Designing a minibinder against a Pontibacter STAS/SEC14 protein

Let us begin with a tyrosine. It sits in a loop, flanked by isoleucines and just beyond a pair of glutamates, on our target, a STAS/SEC14 domain-containing protein from Pontibacter.

Here is the target: MKLPFRADSETEKVLENKLVTIVYAPAESCILLKWKRQIDLQERKETFLWAYHFSKERKVRNWLIDDEEIYIITSEEKRWVENEWTQIVADSGIEKIAVYLPEEAYNAIQTNTEFTRKAQQNYKHHGKTEHEVFTDYETAMLWLRS

And here is the starting binder, 68 residues long: SEEEEEARYRKRIRRMREAIRAADERGNYKQEEELVEGLPAFLKYVRRRRALVAFAKRHGIPIPPGGR

Here is the predicted structure of the unmutated complex.
Amino acid sequence: MKLPFRADSETEKVLENKLVTIVYAPAESCILLKWKRQIDLQERKETFLWAYHFSKERKVRNWLIDDEEIYIITSEEKRWVENEWTQIVADSGIEKIAVYLPEEAYNAIQTNTEFTRKAQQNYKHHGKTEHEVFTDYETAMLWLRS
Amino acid sequence: SEEEEEARYRKRIRRMREAIRAADERGNYKQEEELVEGLPAFLKYVRRRRALVAFAKRHGIPIPPGGR
């Protein structure tokens, strides 16, 4: 798996299962959360809450979420993110959440684009955590470091 | 490159079909329905992109990035 961190950054794989790989780079105060397949609401909740608790404990400020293997975000997932998750994140110390989508996925999925825009507004409404979508890992990492 | 782009399209189509079959096998019919609705949207994008690339080639115009 290609890592987006500086070549001299120490990294630690902190979770690896059939759903997801999570890699922590302490010098960058960042986790990479990379989905391995299409997931459902329960799988998203369990993984995000695990990563949230990890982030509070280790004072992680930045997330990069790789959604390459996510082909749909279900209606129930969208509601949970909008109604519950963005509030949870507001008190977390997480400053920036970057989401990577391949360009073709971003361009083909108008409802995911609308959901992304609405999610960004919800993060700003509940706290100081910034949320942005990128179609390029390098651009996402530059933004996270800014 | 054009070849890398096409390979990504084929992979995503295959993966989406695999995800649909997996949802059906698990009895997750709500997720299956939403995935099935998403595949035509992606195929429409691919069709439009291929037409744009063909137009660019016919007219000697640089092929634009994978967006609109």

Nothing here is measured; every structure and outcome is a computed prediction.

That tyrosine is the target's Y71, and the binder's first helix lays R12, R15 and M16 against it. The second helix brings Q31, E34 and L35 to the target's segments around Q38 and T74. Binder residues R8, Y9, F42 and Y45 gather around the target's E104, with the binder's tail loop nearby. Each trial mutates the running best, initially this starting design.

Trial 1, K11R+M16Q+Y45T, is in terms of predicted binding a large step backward from the running best. The binder's M16 rests on target Y71, and its Y45 covers target E104, N107 and A108. The variant cannot be placed reliably. Losing nonpolar surface at both patches is a plausible cause, though we cannot separate the mutations.

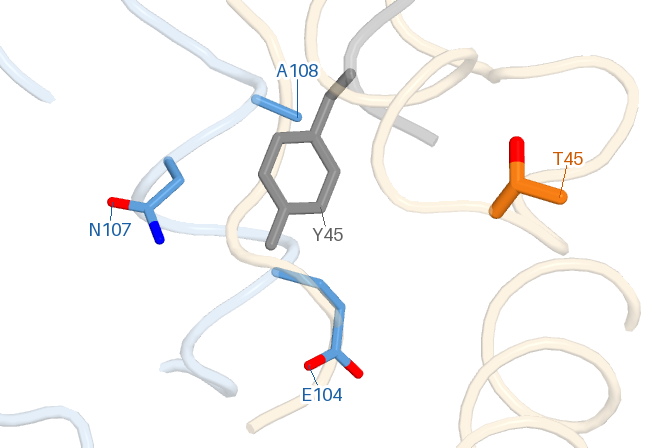
Y45T overlaid on the earlier pose, with the old side chain gray, the new one orange, and target E104, N107 and A108 blue. Here and below, any dashes link polar atoms that lie close in one sampled model; the text counts only contacts that most of the models share.

In trial 2, Y9R+E34K+G66Y, modelled recognition of the target is far poorer, and no dependable pose emerges. The binder's original E34 lies against target T74 and hydrogen-bonds to the backbone of target S75. A lysine side chain cannot accept such a bond, which may be part of the trouble.

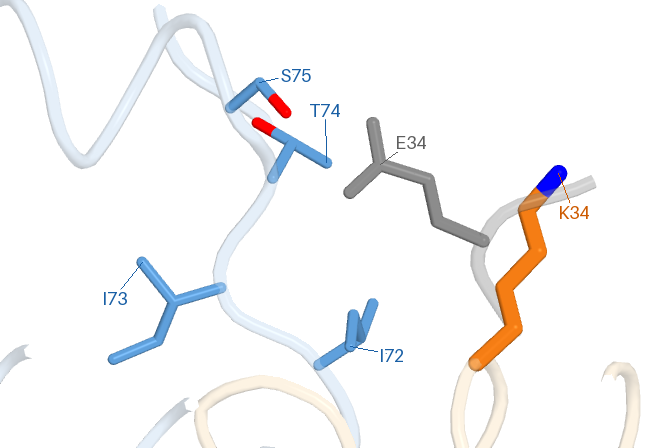
E34K overlaid on the earlier pose, beside target T74 and S75.

Trial 3, R8N+Y9L+E34K+L35A, is likely very detrimental to binding. Its placement is uncertain, but we can see what it gives up: besides E34, the arginine that pairs with target E104, a ring against that same glutamate, and the leucine nestled among target Q38, Y71 and I72.

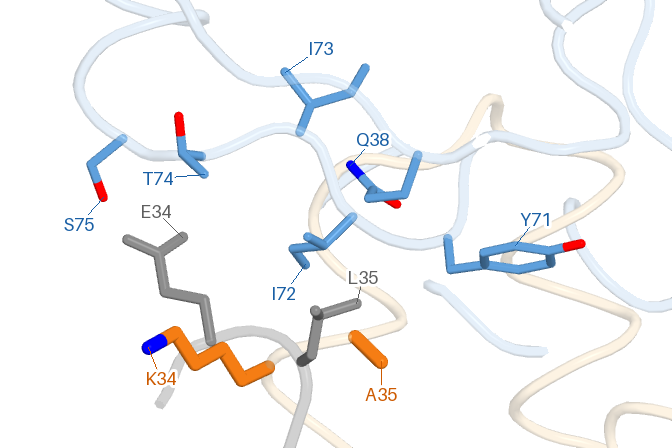
L35A and E34K overlaid on the earlier pose, near target Q38, Y71, I72 and S75.

Trial 4, E34Q alone, is a step backward in predicted binding. Glutamine keeps glutamate's shape without its charge, yet the pose becomes uncertain. I infer that the backbone at target S75 prefers a carboxylate, the stronger hydrogen-bond acceptor.

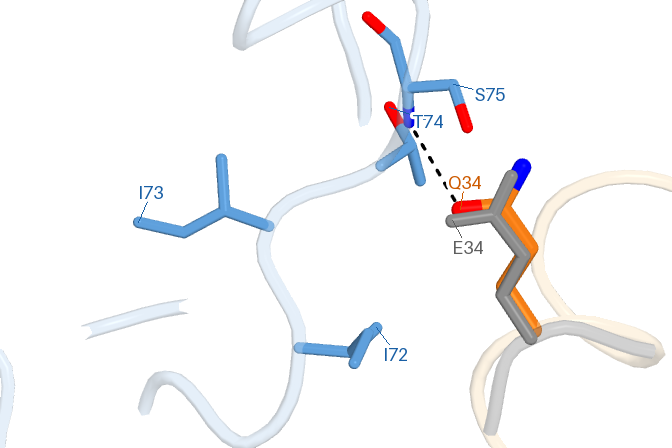
E34Q beside target T74 and S75.

With Y9A+R12F+R15L, trial 5, computed recognition is far poorer. The binder's R12 normally does double duty, lying against target Y71 and A105 while donating hydrogen bonds to the backbone of target E68 and I70. Phenylalanine cannot supply those bonds, although without a trustworthy pose that is only a possible cause.

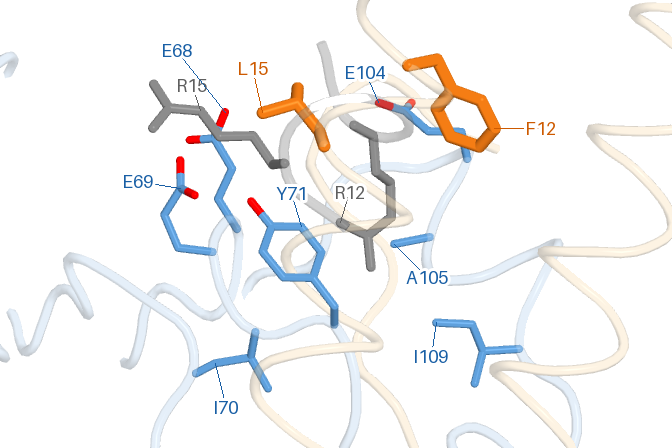
R12F and R15L overlaid on the earlier pose, around target E68, I70 and Y71.

Trial 6, R68Q, is likely neutral for binding. The binder's terminal arginine has no lasting partner, and glutamine only grazes target N107. The binder's E34 picks up a hydrogen bond to target S75, to no evident benefit, and the mutation is not kept.

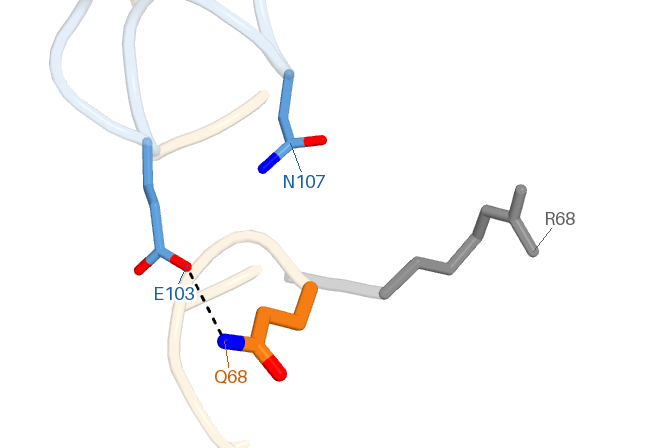
R68Q near target E103 and N107, with the old binder overlaid on the new pose.

Trial 7, Y45H+G66Y+G67T, is a setback for predicted binding and leaves the pose unresolved. The binder's tail glycines make backbone hydrogen bonds to target N107 and E103. Side chains could restrict that backbone, while histidine offers the target's helix a smaller, more polar ring.

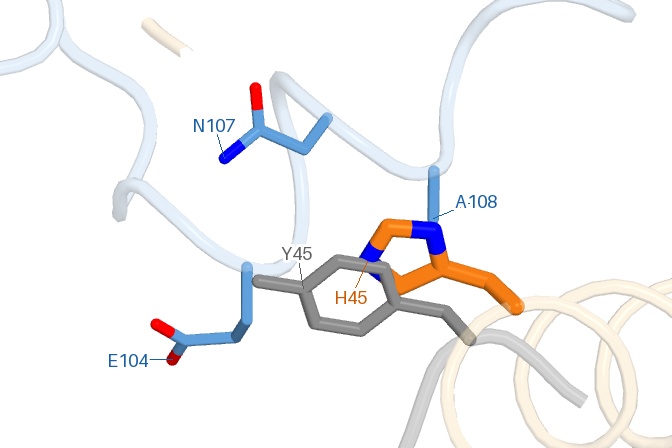
Y45H against target E104, N107 and A108.

In trial 8, R12H+N28S+E34Q+A41L, recognition is expected to be far poorer, and there is no reliable complex to inspect. E34Q is already unfavorable alone, and histidine is probably too short to reproduce arginine's bonds to the target's E68 and I70.

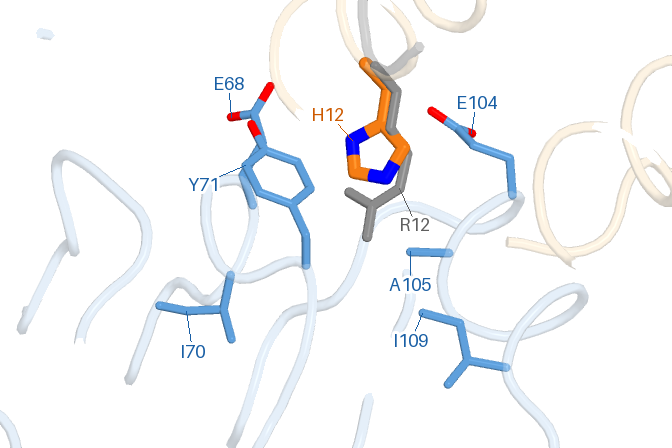
R12H overlaid on the earlier pose, near target E68, I70 and Y71.

Trial 9, R12W+Q31Y+E34Y+G66N, is likely to harm binding greatly. Bulky rings replace side chains that bond to the target's backbone at E68, I70, I39 and S75. Lost bonds or crowding could explain why the variant finds no convincing position.

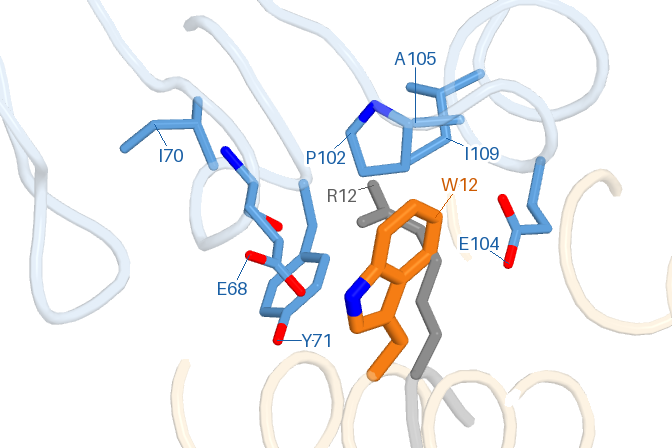
R12W among target E68, I70, Y71 and A105.

Trial 10, E2A+K11Y+Y45F+H59Q, is neither a gain nor a loss in predicted binding. Where lysine only brushes target E69, the new Y11 rests against it and forms a hydrogen bond. The binder's F45 preserves the tyrosine's contacts, and positions 2 and 59 stay clear of the target. We remain with the starting design.

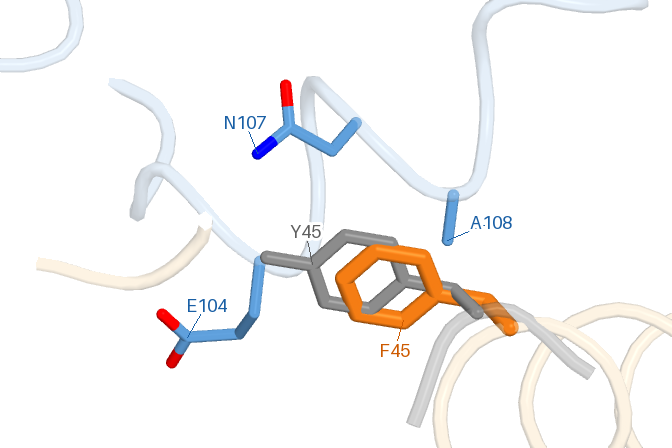
Y45F against target E104, N107 and A108.

For trial 11, Y9H+L35N+Y45Q, modelled recognition is poorer and the pose doubtful. Each mutation makes a packing residue more polar. Asparagine, in particular, seems ill suited to replace leucine beside the target's Y71 and I72.

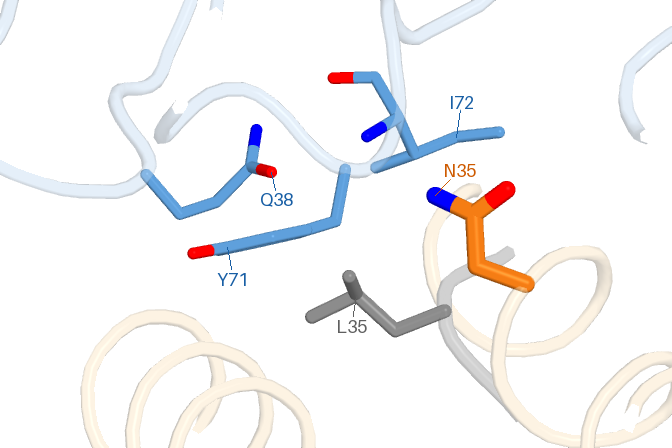
L35N overlaid on the earlier pose, beside target Q38, Y71 and I72.

Trial 12, Q31M, is likely highly beneficial for binding. Glutamine hydrogen-bonds to the backbone of target I39; methionine instead settles against target Q38, I39, D40 and T74. The binder's N28 also gains a hydrogen bond to target D40, while its L35 loses target Y71 and its G66 loses the bond to target N107. Apparently, filling this niche with a flexible, nonpolar side chain outweighs those losses. This becomes the running best.

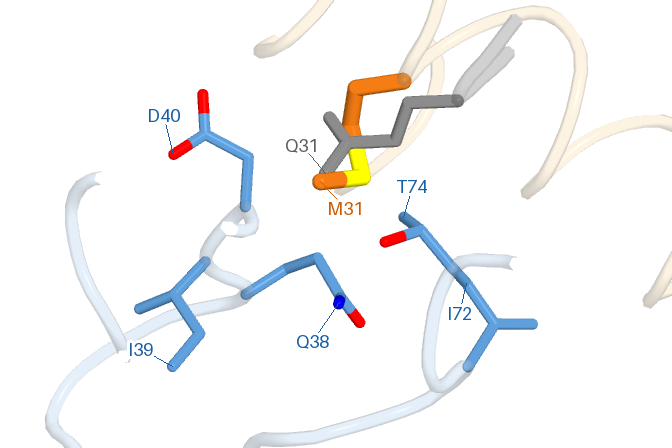
Q31M among target Q38, I39, D40 and T74.

Trial 13, Y9F+R26M+L35F+G66Y, is a large step backward in computed binding. It removes a positive charge near target R37, which sounds helpful, yet no credible pose remains. Phenylalanine may be too bulky for leucine's place against target Q38 and I72, but nothing isolates it.

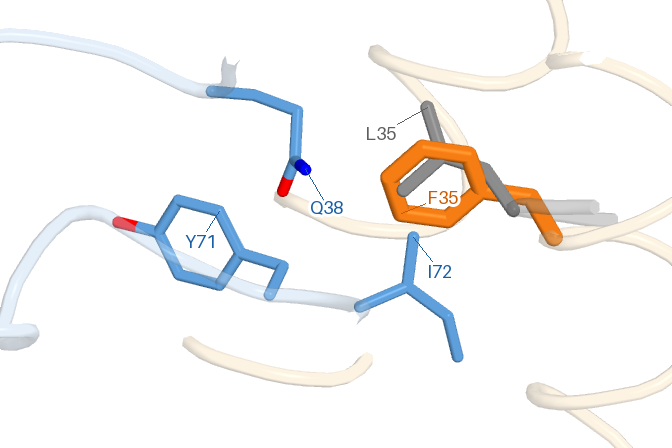
L35F beside target Q38, Y71 and I72.

In trial 14, K11Y+A41Q+I63L+G66Y, predicted recognition improves, and all four mutations carry forward. The binder's Y11 again engages target E69. Its Y66, replacing a glycine that scarcely meets the target, leans on target E103 and hydrogen-bonds to E104. Binder Q41 makes only glancing contact, and L63 nothing steady. Elsewhere, the binder's R15 bonds to the backbone of target K36 and its A19 meets target Q38, though its M31 leaves target I39. The new tyrosines are tempting explanations, but K11Y also appears in a neutral combination and G66Y in unfavorable ones, so the credit stays with the group.

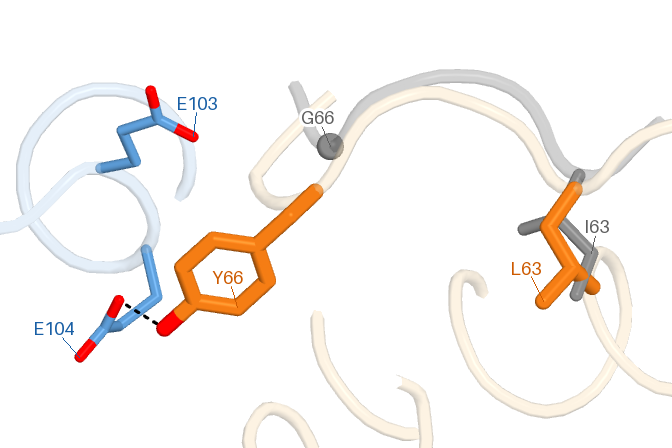
G66Y and I63L with target E103 and E104, the old binder overlaid on the new pose.

Trial 15, G38A+F55E+H59R, is likely beneficial for binding, and becomes the running best. Alanine keeps a faint contact with target I72 and adds one with I109, while binder positions 55 and 59 have no persistent partner on the target. The contacts do not explain the gain, though alanine may steady the helix.

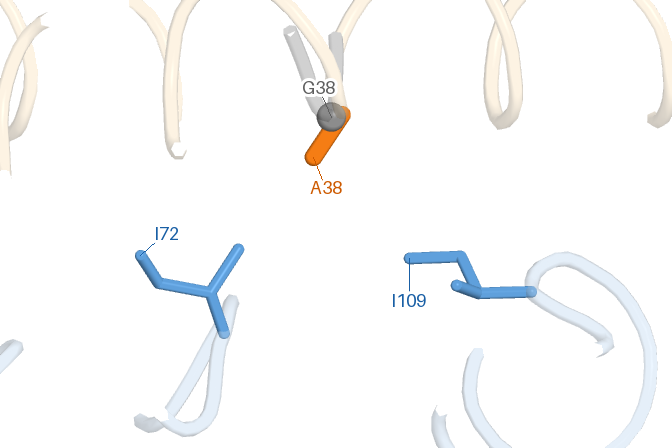
G38A near target I72 and I109.

Trial 16, R12Q+R15N+R26A+Q41P, sets predicted binding back. The binder's Q12 and N15 still touch target Y71 and find new hydrogen bonds, but the bonds to the backbone of target I70 and K36 disappear, as does the salt bridge to target E69. Arginine's reach and charge may matter, and proline may also distort the second helix.

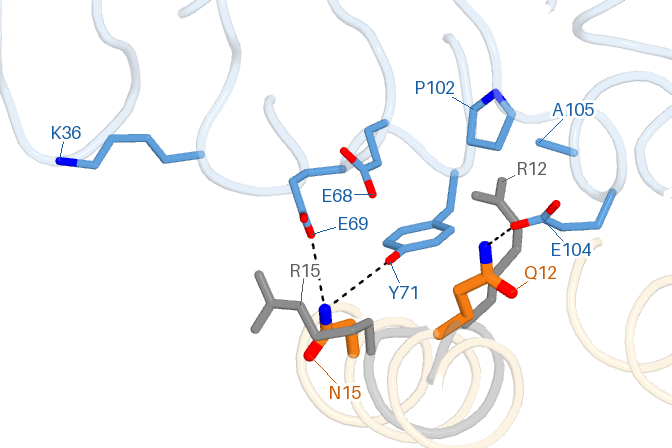
R12Q and R15N around target K36, E69, Y71 and E104.

In trial 17, R12K+N28K+K30Y+E34D, modelled recognition is far poorer. The binder's K12 bonds to the backbone of target E68 instead of I70, its K28 pairs with target D40, its Y30 meets target I72 and T74, and its D34 still holds target S75. But the whole binder shifts, and its Y11 loses packing against target E69, as does its M31 against target D40 and T74. Plausible new contacts seem not to repay that displacement.

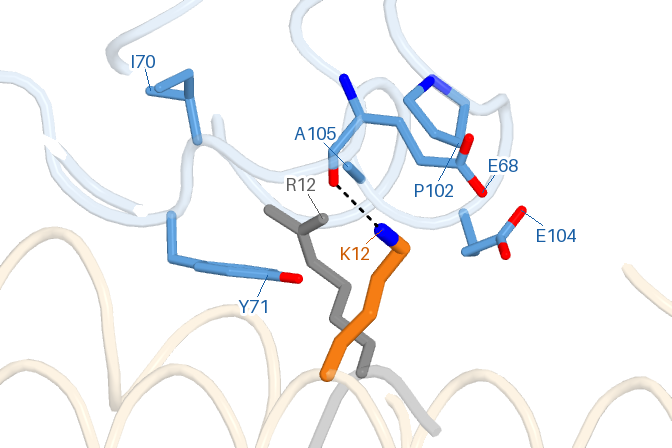
R12K near target E68, I70, Y71 and E104.

Trial 18, Y45F alone, is likely neutral for binding and is not kept. Either ring covers target E104, N107 and A108, suggesting that the hydroxyl is dispensable.

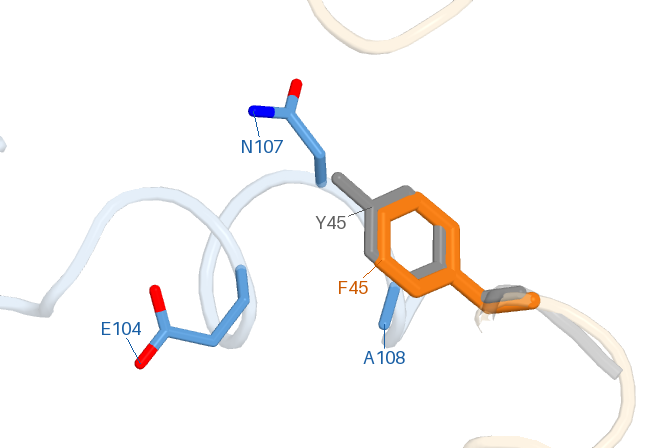
Y45F beside target E104, N107 and A108.

Trial 19, Y45F+I61L+R68Q, brings neither gain nor loss in predicted binding, so the running best stands. The binder's F45 retains target E104 and A108, while its L61 and Q68 offer little or no contact. Its R26 gains salt bridges to target D40 and E43 as its R8 loses target E104, changes that may cancel.

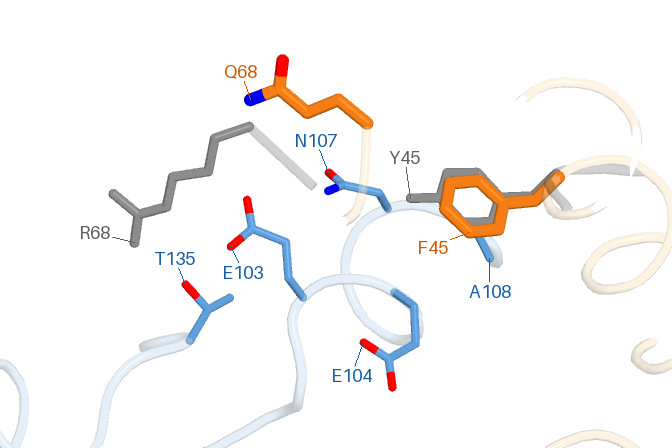
Y45F and R68Q near target E103, E104, N107 and A108.

The overall best, then, comes from trial 15. It carries K11Y+Q31M+G38A+A41Q+F55E+H59R+I63L+G66Y and is predicted to bind far better than the start, with a confidently modelled interface.

Here is its sequence: SEEEEEARYRYRIRRMREAIRAADERGNYKMEEELVEALPQFLKYVRRRRALVAEAKRRGIPLPPYGR

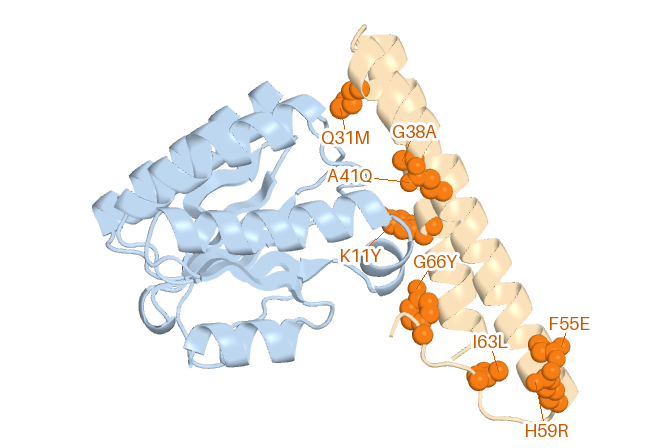
The final complex, with the target pale blue, the binder pale orange, and side chains that differ from the start as orange spheres.

So what does this target want? The clearest lessons come from single mutations. On the binder, the predictions favor methionine at 31, lying against target Q38, D40 and T74, and glutamate at 34, accepting a bond from the backbone of target S75. At binder position 45, tyrosine and phenylalanine serve about equally against the helix bearing target E104.

Less certainly, because the mutations come in groups, they favor arginines at binder positions 12 and 15 to flank target Y71 and reach the target's backbone, leucine at 35 beside target I72, and tyrosines at 11 and 66 against the target's glutamates. They disfavor neutralizing binder position 34, and combinations that reverse its charge, replace R12, resize L35, or put a smaller polar residue at 45. Above all, they favor adding snug packing while leaving R12 and E34 anchored to the target's backbone.